The target was effector-associated constant component EACC1, from an unclassified Streptomyces.

Target sequence: MEIRFELLGSATDERDEDVESLHAWLAGDEGLRGQIRIEGVKKESPAGAMGSSIEVVLAVIGVSGALAQLPPLYAAWLTGRRRGRSARLTLNGLTPGQVERVLGALGPEATWQADLTGTQLTLTGLTAGQVTRVLAALPDPGQEHAGESGDA

Starting minibinder sequence: SSKYKRSYKSLKDALKDTIDEFDDDFFEEKADDYFEVLDALSEYDLPDDVYDVVKENKEKFEEVVRRRRR

Co-folded model of the target and the binder:
């Protein structure tokens, strides 16, 4: 499974700096090492003035349960940003259950766009809260996290 | 084990620092994003100590919002 993260908007330098900082933040986390590969990738598509020129690519190479670390890491990174930005997430290799959970987590709101082709889901126009909810929907229910229950 | 994973510690530390930074720029630029993220996290299956910090942040945020509406 793979996640591509882009920021949208017109403030090019600050936008790209934010994407680079997210890459550095995730790449520096020891808990993801060996489980999720983190890359900063320069895009070749200059015509997309609304998207960042750099994206963060996250690829599961170990245990998919490691995905449960992404919502708290993303939220921690966000606290240091000066402004919220609309995001695009491209999710590759999703199971049908993941697709259902991701779309269910976003609800029927029409402020974002979805494009589903096979096992690829592209979500454009997400707020930071919606990114958090999407990331939270990726882990399978009943993993290690369920054994520790958030109720307690 | 999972209660003390580094990602949870990072979130707790960031949230504790953020409570002290609620100013006018914060509210003009990112308060809605911040609250939406806290709301999403409060529904996520987190260890108890992380969940408590998220809840404290939401309560403090709501208190500051109430104060600013005067």
């Amino acid at each position: 499974m793979e996640i591509r993260f882009e920021l949208l908007g017109s403030a090019t330098d600050e936008r790209d700096e934010d994407v680079e900082s997210l890459h550095a933040w995730l790449a520096g986390d020891e808990g993801l090492r060996g489980q999720i590969r983190i890359e900063g990738v320069k895009k070749e598509s200059p015509a997309g003035a609304m998207g960042s020129s750099i994206e963060v690519v996250l690829a599961v190479i170990g245990v998919s349960g490691a995905l449960a670390q992404l919502p708290p890491l993303y939220a921690a990174w966000l606290t240091g940003r000066r402004r919220g930005r609309s995001a695009r997430l491209t999710l590759n290799g999703l199971t049908p259950g993941q697709v259902e959970r991701v779309l269910g987590a976003l609800g029927p709101e029409a402020t974002w766009q979805a494009d589903l082709t096979g096992t690829q889901l592209t979500l454009t126009g997400l707020t930071a809260g919606q990114v958090t909810r999407v990331l939270a929907a990726l882990p399978d229910p009943g993993q290690e996290h369920a054994g520790e229950s958030g109720d307690a | 084990s999972s209660k003390y994973k580094r990602s949870y510690k990072s979130l707790k530390d960031a949230l504790k620092d953020t409570i002290d930074e609620f100013d006018d720029d914060f509210f003009e630029e990112k308060a809605d994003d911040y609250f939406e993220v806290l709301d999403a996290l409060s529904e996520y299956d987190l260890p108890d100590d992380v969940y408590d910090v998220v809840k404290e942040n939401k309560e403090k945020f709501e208190e500051v919002v109430r104060r600013r509406r005067r």

All structures and binding effects were predicted by computer, not measured.

## Mutant 1: D48E

D48E in the binder was predicted to be on par with the starting sequence, which remained the parent. Neither acid at this helix 3 position made a lasting contact with the target. Elsewhere, binder D45 came near the like charge of target E144, at no apparent cost.

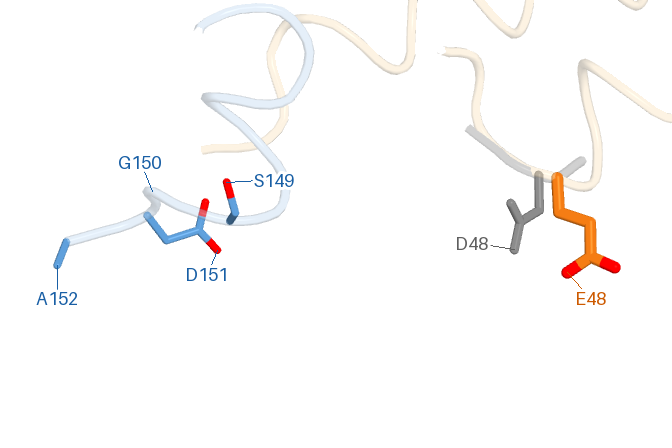
D48E with target S149, G150, D151 and A152, showing the old side chain in gray, the new one in orange and target residues in blue. These views use one predicted model apiece and draw its polar contacts as dashes; only those that persist from model to model count as bonds in the text.

## Mutant 2: S10K+F35W

The S10K+F35W mutant was a keeper, modelled to bind better, and became the parent sequence. On helix 1, K10 rested against target W25 as the serine had, and added a salt bridge to target D29. Position 35 on helix 2 had no stable target contact before or after, though neighboring Y34 now met target T79. Lysine's long, positively tipped chain is the likelier source of the gain, but neither mutation was tested alone.

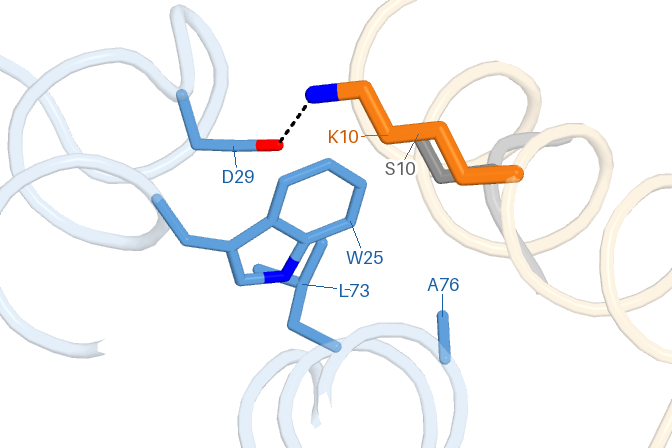
S10K with target W25, D29, L73 and A76.

## Mutant 3: Y44M

When Y44M went into the binder, predicted affinity rose, and the mutation was carried forward. The loop tyrosine had hydrogen-bonded to the target's A68 backbone and lain against its P71, P72 and A136. Methionine kept only P71 and A136, while binder Y4 gained a hydrogen bond to the target's G65 backbone. A flexible, nonpolar chain may fit this patch better than a rigid ring.

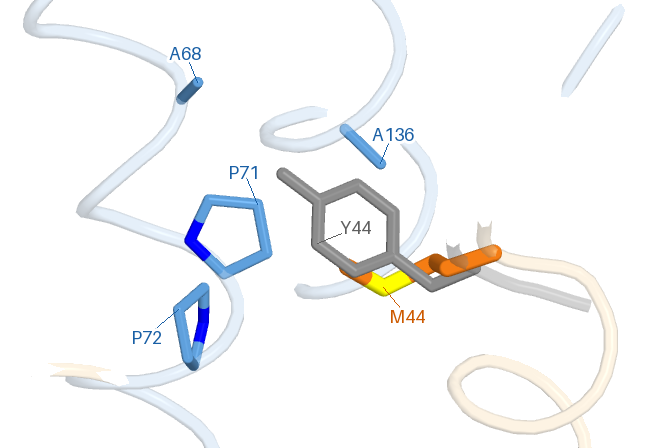
Y44M with target A68, P71, P72 and A136.

## Mutant 4: K30E

The K30E mutant was expected to bind less avidly than the parent sequence and was dropped. K30, on helix 2, had lain along target R81 and R82 and hydrogen-bonded to the R81 backbone. Glutamate retained only the R82 contact. It cannot donate a hydrogen bond to a backbone carbonyl, which may explain why an acid failed to help even beside arginines.

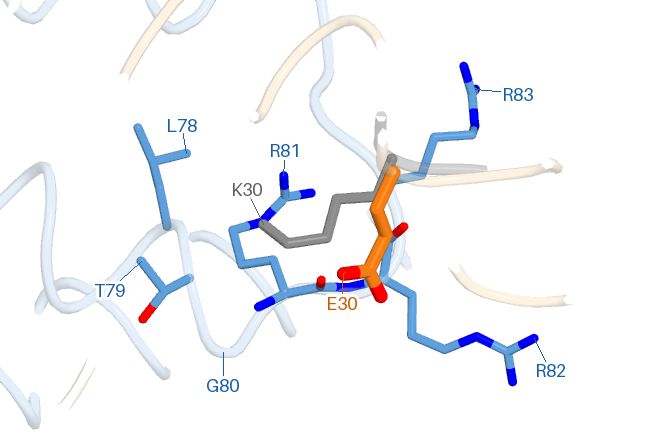
K30E with the target stretch from L78 to R83.

## Mutant 5: D25E+K30E

The D25E+K30E mutant showed weaker computed binding than the parent sequence and was set aside. Position 25 on helix 2 had no steady partner with either acid. E30 touched target R81 but lacked the backbone bond and the R82 contact. Given its effect alone, K30E probably caused the decline.

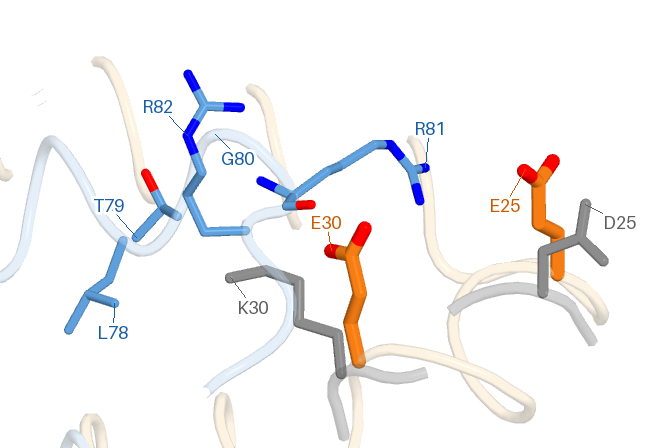
D25E+K30E with the target stretch from L78 to R82.

## Mutant 6: K30L+D33Y

K30L+D33Y pushed predicted binding downward and was not kept. L30 met target R82 and R83 but gave up the backbone hydrogen bond. One turn along helix 2, Y33 kept the aspartate's contact with target A128 and also reached L78 and G84, while binder A14 parted from target T79. The added packing apparently did not repay these losses.

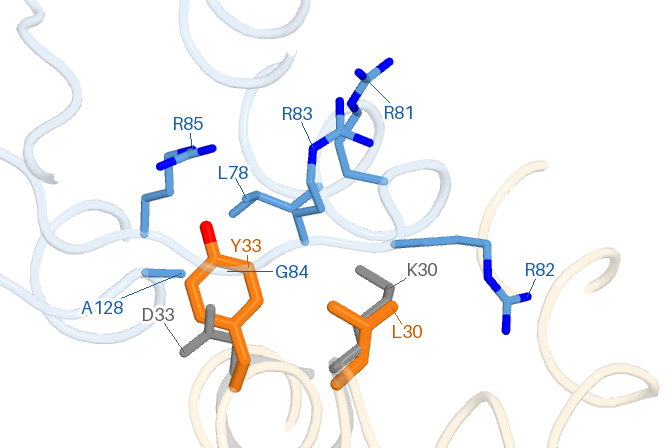
K30L+D33Y with target L78, R81 to R85 and A128.

## Mutant 7: K3P+Y4E

K3P+Y4E gave a better predicted binder, which became the parent sequence. Near the start of helix 1, P3 grazed target G31 and Q69, where lysine had made no lasting contact. Y4 had packed against target A68 and Q69 and bonded to the G65 backbone, whereas E4 only brushed A68 and Q69. These contacts do not explain the gain. Proline and glutamate both tend to suit the beginning of a helix, so the benefit may lie in the binder's own fold.

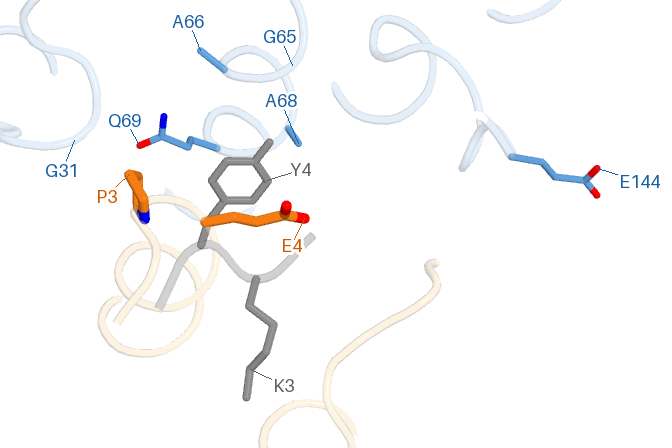
K3P+Y4E with target G31, G65, A68 and Q69.

## Mutant 8: L41M

The L41M mutant was dropped, as it was modelled to bind worse. Both side chains at this helix 2 position rested on target A75, so the contacts offer no clear cause. Branched leucine may simply fill the space more snugly.

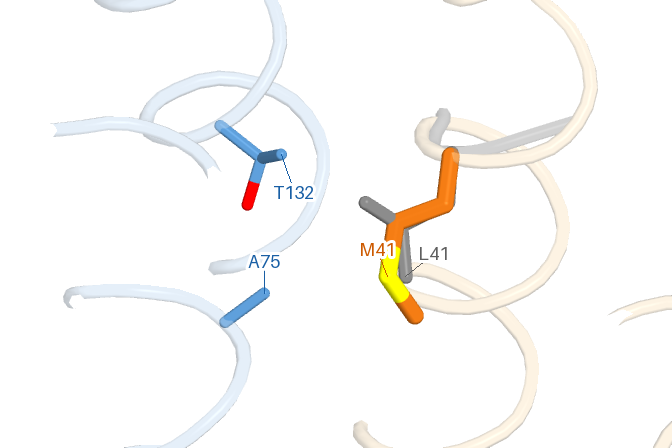
L41M with target A75 and T132.

## Mutant 9: S7D+L11M

When S7D+L11M went into helix 1, predicted affinity fell sharply, and the pair was discarded. S7 had nestled against target Q69, P72 and L73, but D7 held none of them. L11 had covered target P72, A75 and A76, while M11 met P72 and L73. The binder shifted, bringing its L15 and T18 onto the target but breaking the bridge from its K10 to target D29. A charge may be unwelcome at the close-fitting position 7, though either mutation could be responsible.

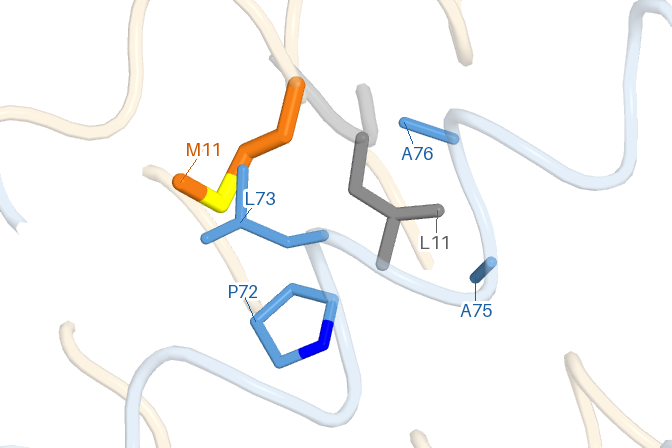
L11M with target P72, L73, A75 and A76.

## Mutant 10: D45N

The D45N mutant was expected to bind about as well as the parent sequence, which was retained. This loop position had no firm target contact, charged or neutral. Binder D33 slipped off target A128 without evident penalty.

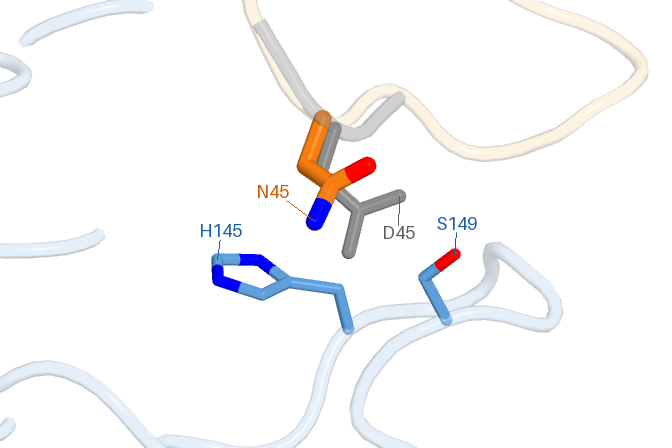
D45N with target H145 and S149.

## Mutant 11: E4L+A40R

The E4L+A40R mutant showed weaker predicted binding and was rejected. L4 sat more fully on target A68 and Q69 than glutamate had. On helix 2, A40 had fitted against target G129, T132 and R133; arginine lost T132 and put a positive charge beside R133. The salt bridge from binder D39 to target R133 also disappeared, as did some packing by binder D33 and V37. Crowding and repulsion at position 40 are plausible causes.

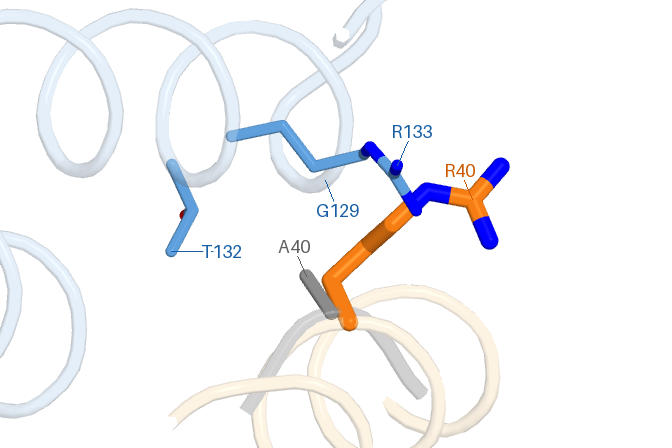
A40R with target G129, T132 and R133.

## Mutant 12: K30A

K30A moved computed binding downward, so lysine stayed. In this parent sequence, K30 bonded to the target's T79 backbone and lay along its R81 and R82. Alanine touched only R82, and binder A14 lost target T79. A new salt bridge from binder E21 to target R82 did not compensate. With no acid introduced this time, the result suggests that lysine's reach and amine matter in themselves.

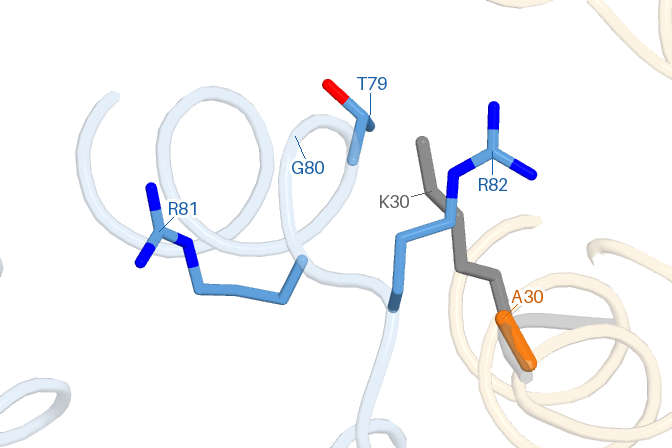
K30A with target T79, G80, R81 and R82.

## Mutant 13: E36D+M44L

E36D+M44L in the binder was predicted to match the parent sequence and was not adopted. On helix 2, D36 preserved the hydrogen bond to target T127, added another to the G129 backbone and formed a salt bridge with R133. In the loop, L44 kept target A136 but lost P71. The effects may have cancelled, or both may have been small.

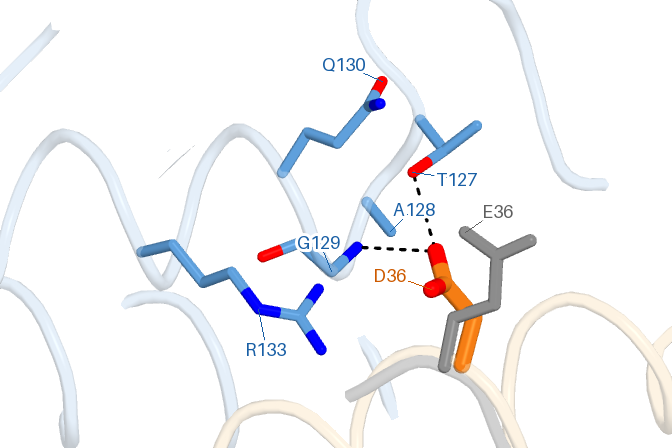
E36D with target T127, G129 and R133.

## Mutant 14: K5E

The K5E mutant brought no gain and no loss in modelled binding, leaving the parent sequence unchanged. Neither residue at this helix 1 position engaged the target, which probably explains why reversing the charge was tolerated.

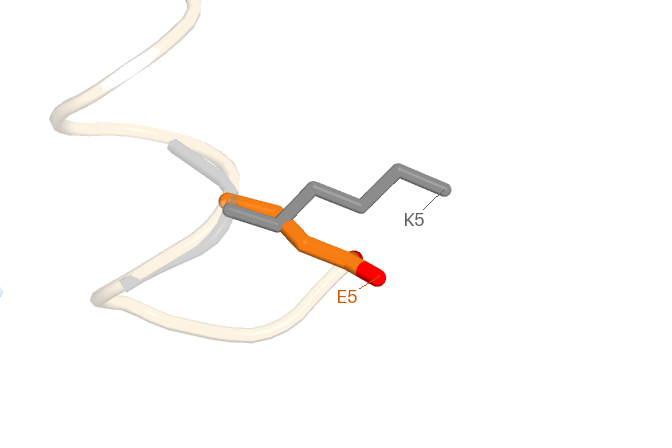
K5E, with no target residue near enough to be drawn.

## Mutant 15: A40P+E43K

With A40P+E43K in helix 2, predicted affinity fell steeply, and neither mutation was kept. P40 still met target G129 and R133 but lost T132, and K43 forfeited the glutamate's salt bridge to target R133. Binder D33, E36 and V37 also lost packing. Proline may have distorted the helix while lysine removed a favorable charge pair, but their shares could not be separated.

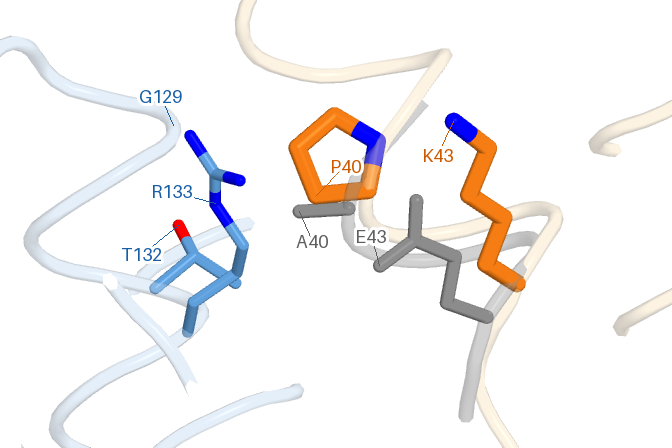
A40P+E43K with target G129, T132 and R133.

## Mutant 16: L11K+E29F

The L11K+E29F mutant was expected to bind far less avidly and was discarded. In the parent sequence, L11 sat on target P72, A75 and A76, and E29 on helix 2 touched target R82. The mutant could not be placed reliably on the target, so its contacts are unknown. Putting a charge into leucine's nonpolar site is a reasonable suspect.

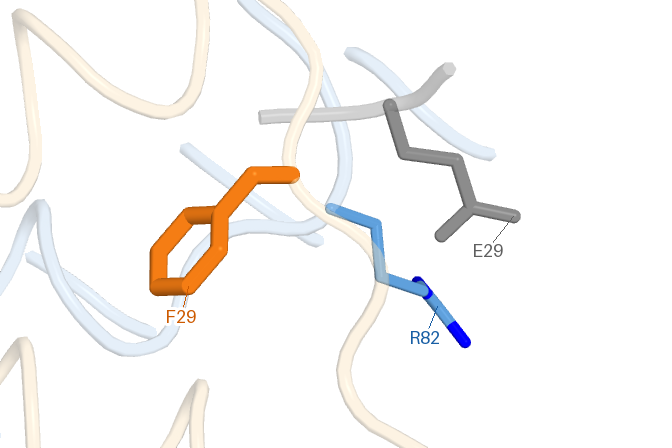
E29F with target R82, the mutant overlaid on the parent's pose.

## Mutant 17: L11F+D33G

The L11F+D33G mutant showed much weaker computed binding and was dropped. F11 kept leucine's target partners, but the binder moved, separating its S7 from target P72 and its A14 from target T79. D33 had bonded to the target's G84 backbone and touched A128, whereas glycine merely skimmed target G129. The bulky ring may have displaced helix 1, or glycine may have loosened helix 2.

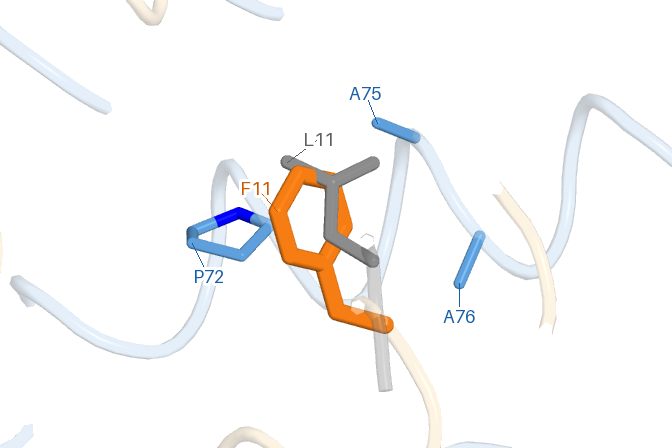
L11F with target P72, A75 and A76.

## Mutant 18: K30N+D39G

K30N+D39G pushed predicted binding down and was not retained. N30 stayed against target R82 and bonded to the R82 and R83 backbone instead of T79. G39, also on helix 2, lost the salt bridge to target R133, and binder D33 and V37 lost some packing. The new hydrogen bonds were apparently not enough, though neither mutation was isolated.

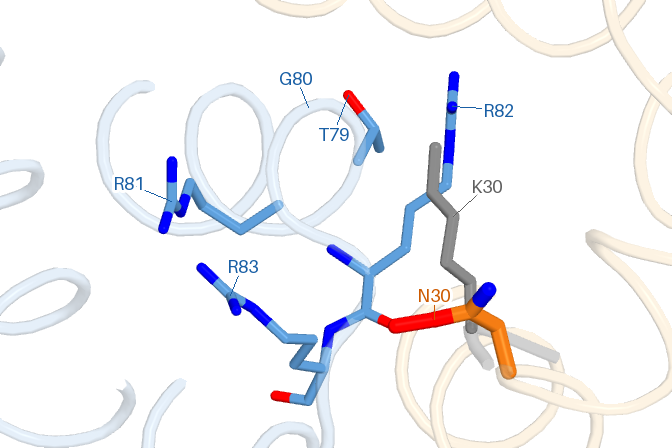
K30N with the target stretch from T79 to R83.

## Final design

The best design carried K3P+Y4E+S10K+F35W+Y44M and was predicted to bind far better than the starting sequence.

Final sequence: SSPEKRSYKKLKDALKDTIDEFDDDFFEEKADDYWEVLDALSEMDLPDDVYDVVKENKEKFEEVVRRRRR

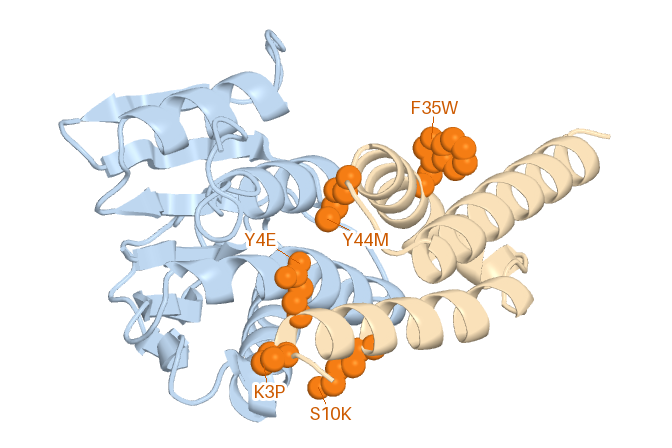
The final complex, with the target in pale blue, the binder in pale orange and side chains that differ from the start as orange spheres.

## What the predictions favor

The predictions favor close, largely nonpolar packing along the target helix from P71 to T79, supplied by binder S7, Y8, L11, A14, Y34, V37, L41 and M44. Leucine was preferred to methionine at 41, and methionine to tyrosine at 44. Every mutant that replaced L11 fared far worse, although each carried a second mutation.

Around that core, they favor lysine at binder position 30, reaching the target backbone at T79 or R81, and probably lysine at 10, beside target W25 and D29. Near target R133, they favor a small alanine at binder position 40 with acids at 39 and 43, while binder D33 and E36 hydrogen-bond to target G84 and T127. Binder P3 and E4 helped as a pair despite little contact.

The predictions argue against replacing K30 and, from paired mutations only, against charge at 7 or 11, a ring at 11, positive residues facing target R133, and proline or glycine within helix 2. Mutations at binder positions 5, 45 and 48, which did not engage the target, offered no predicted gain.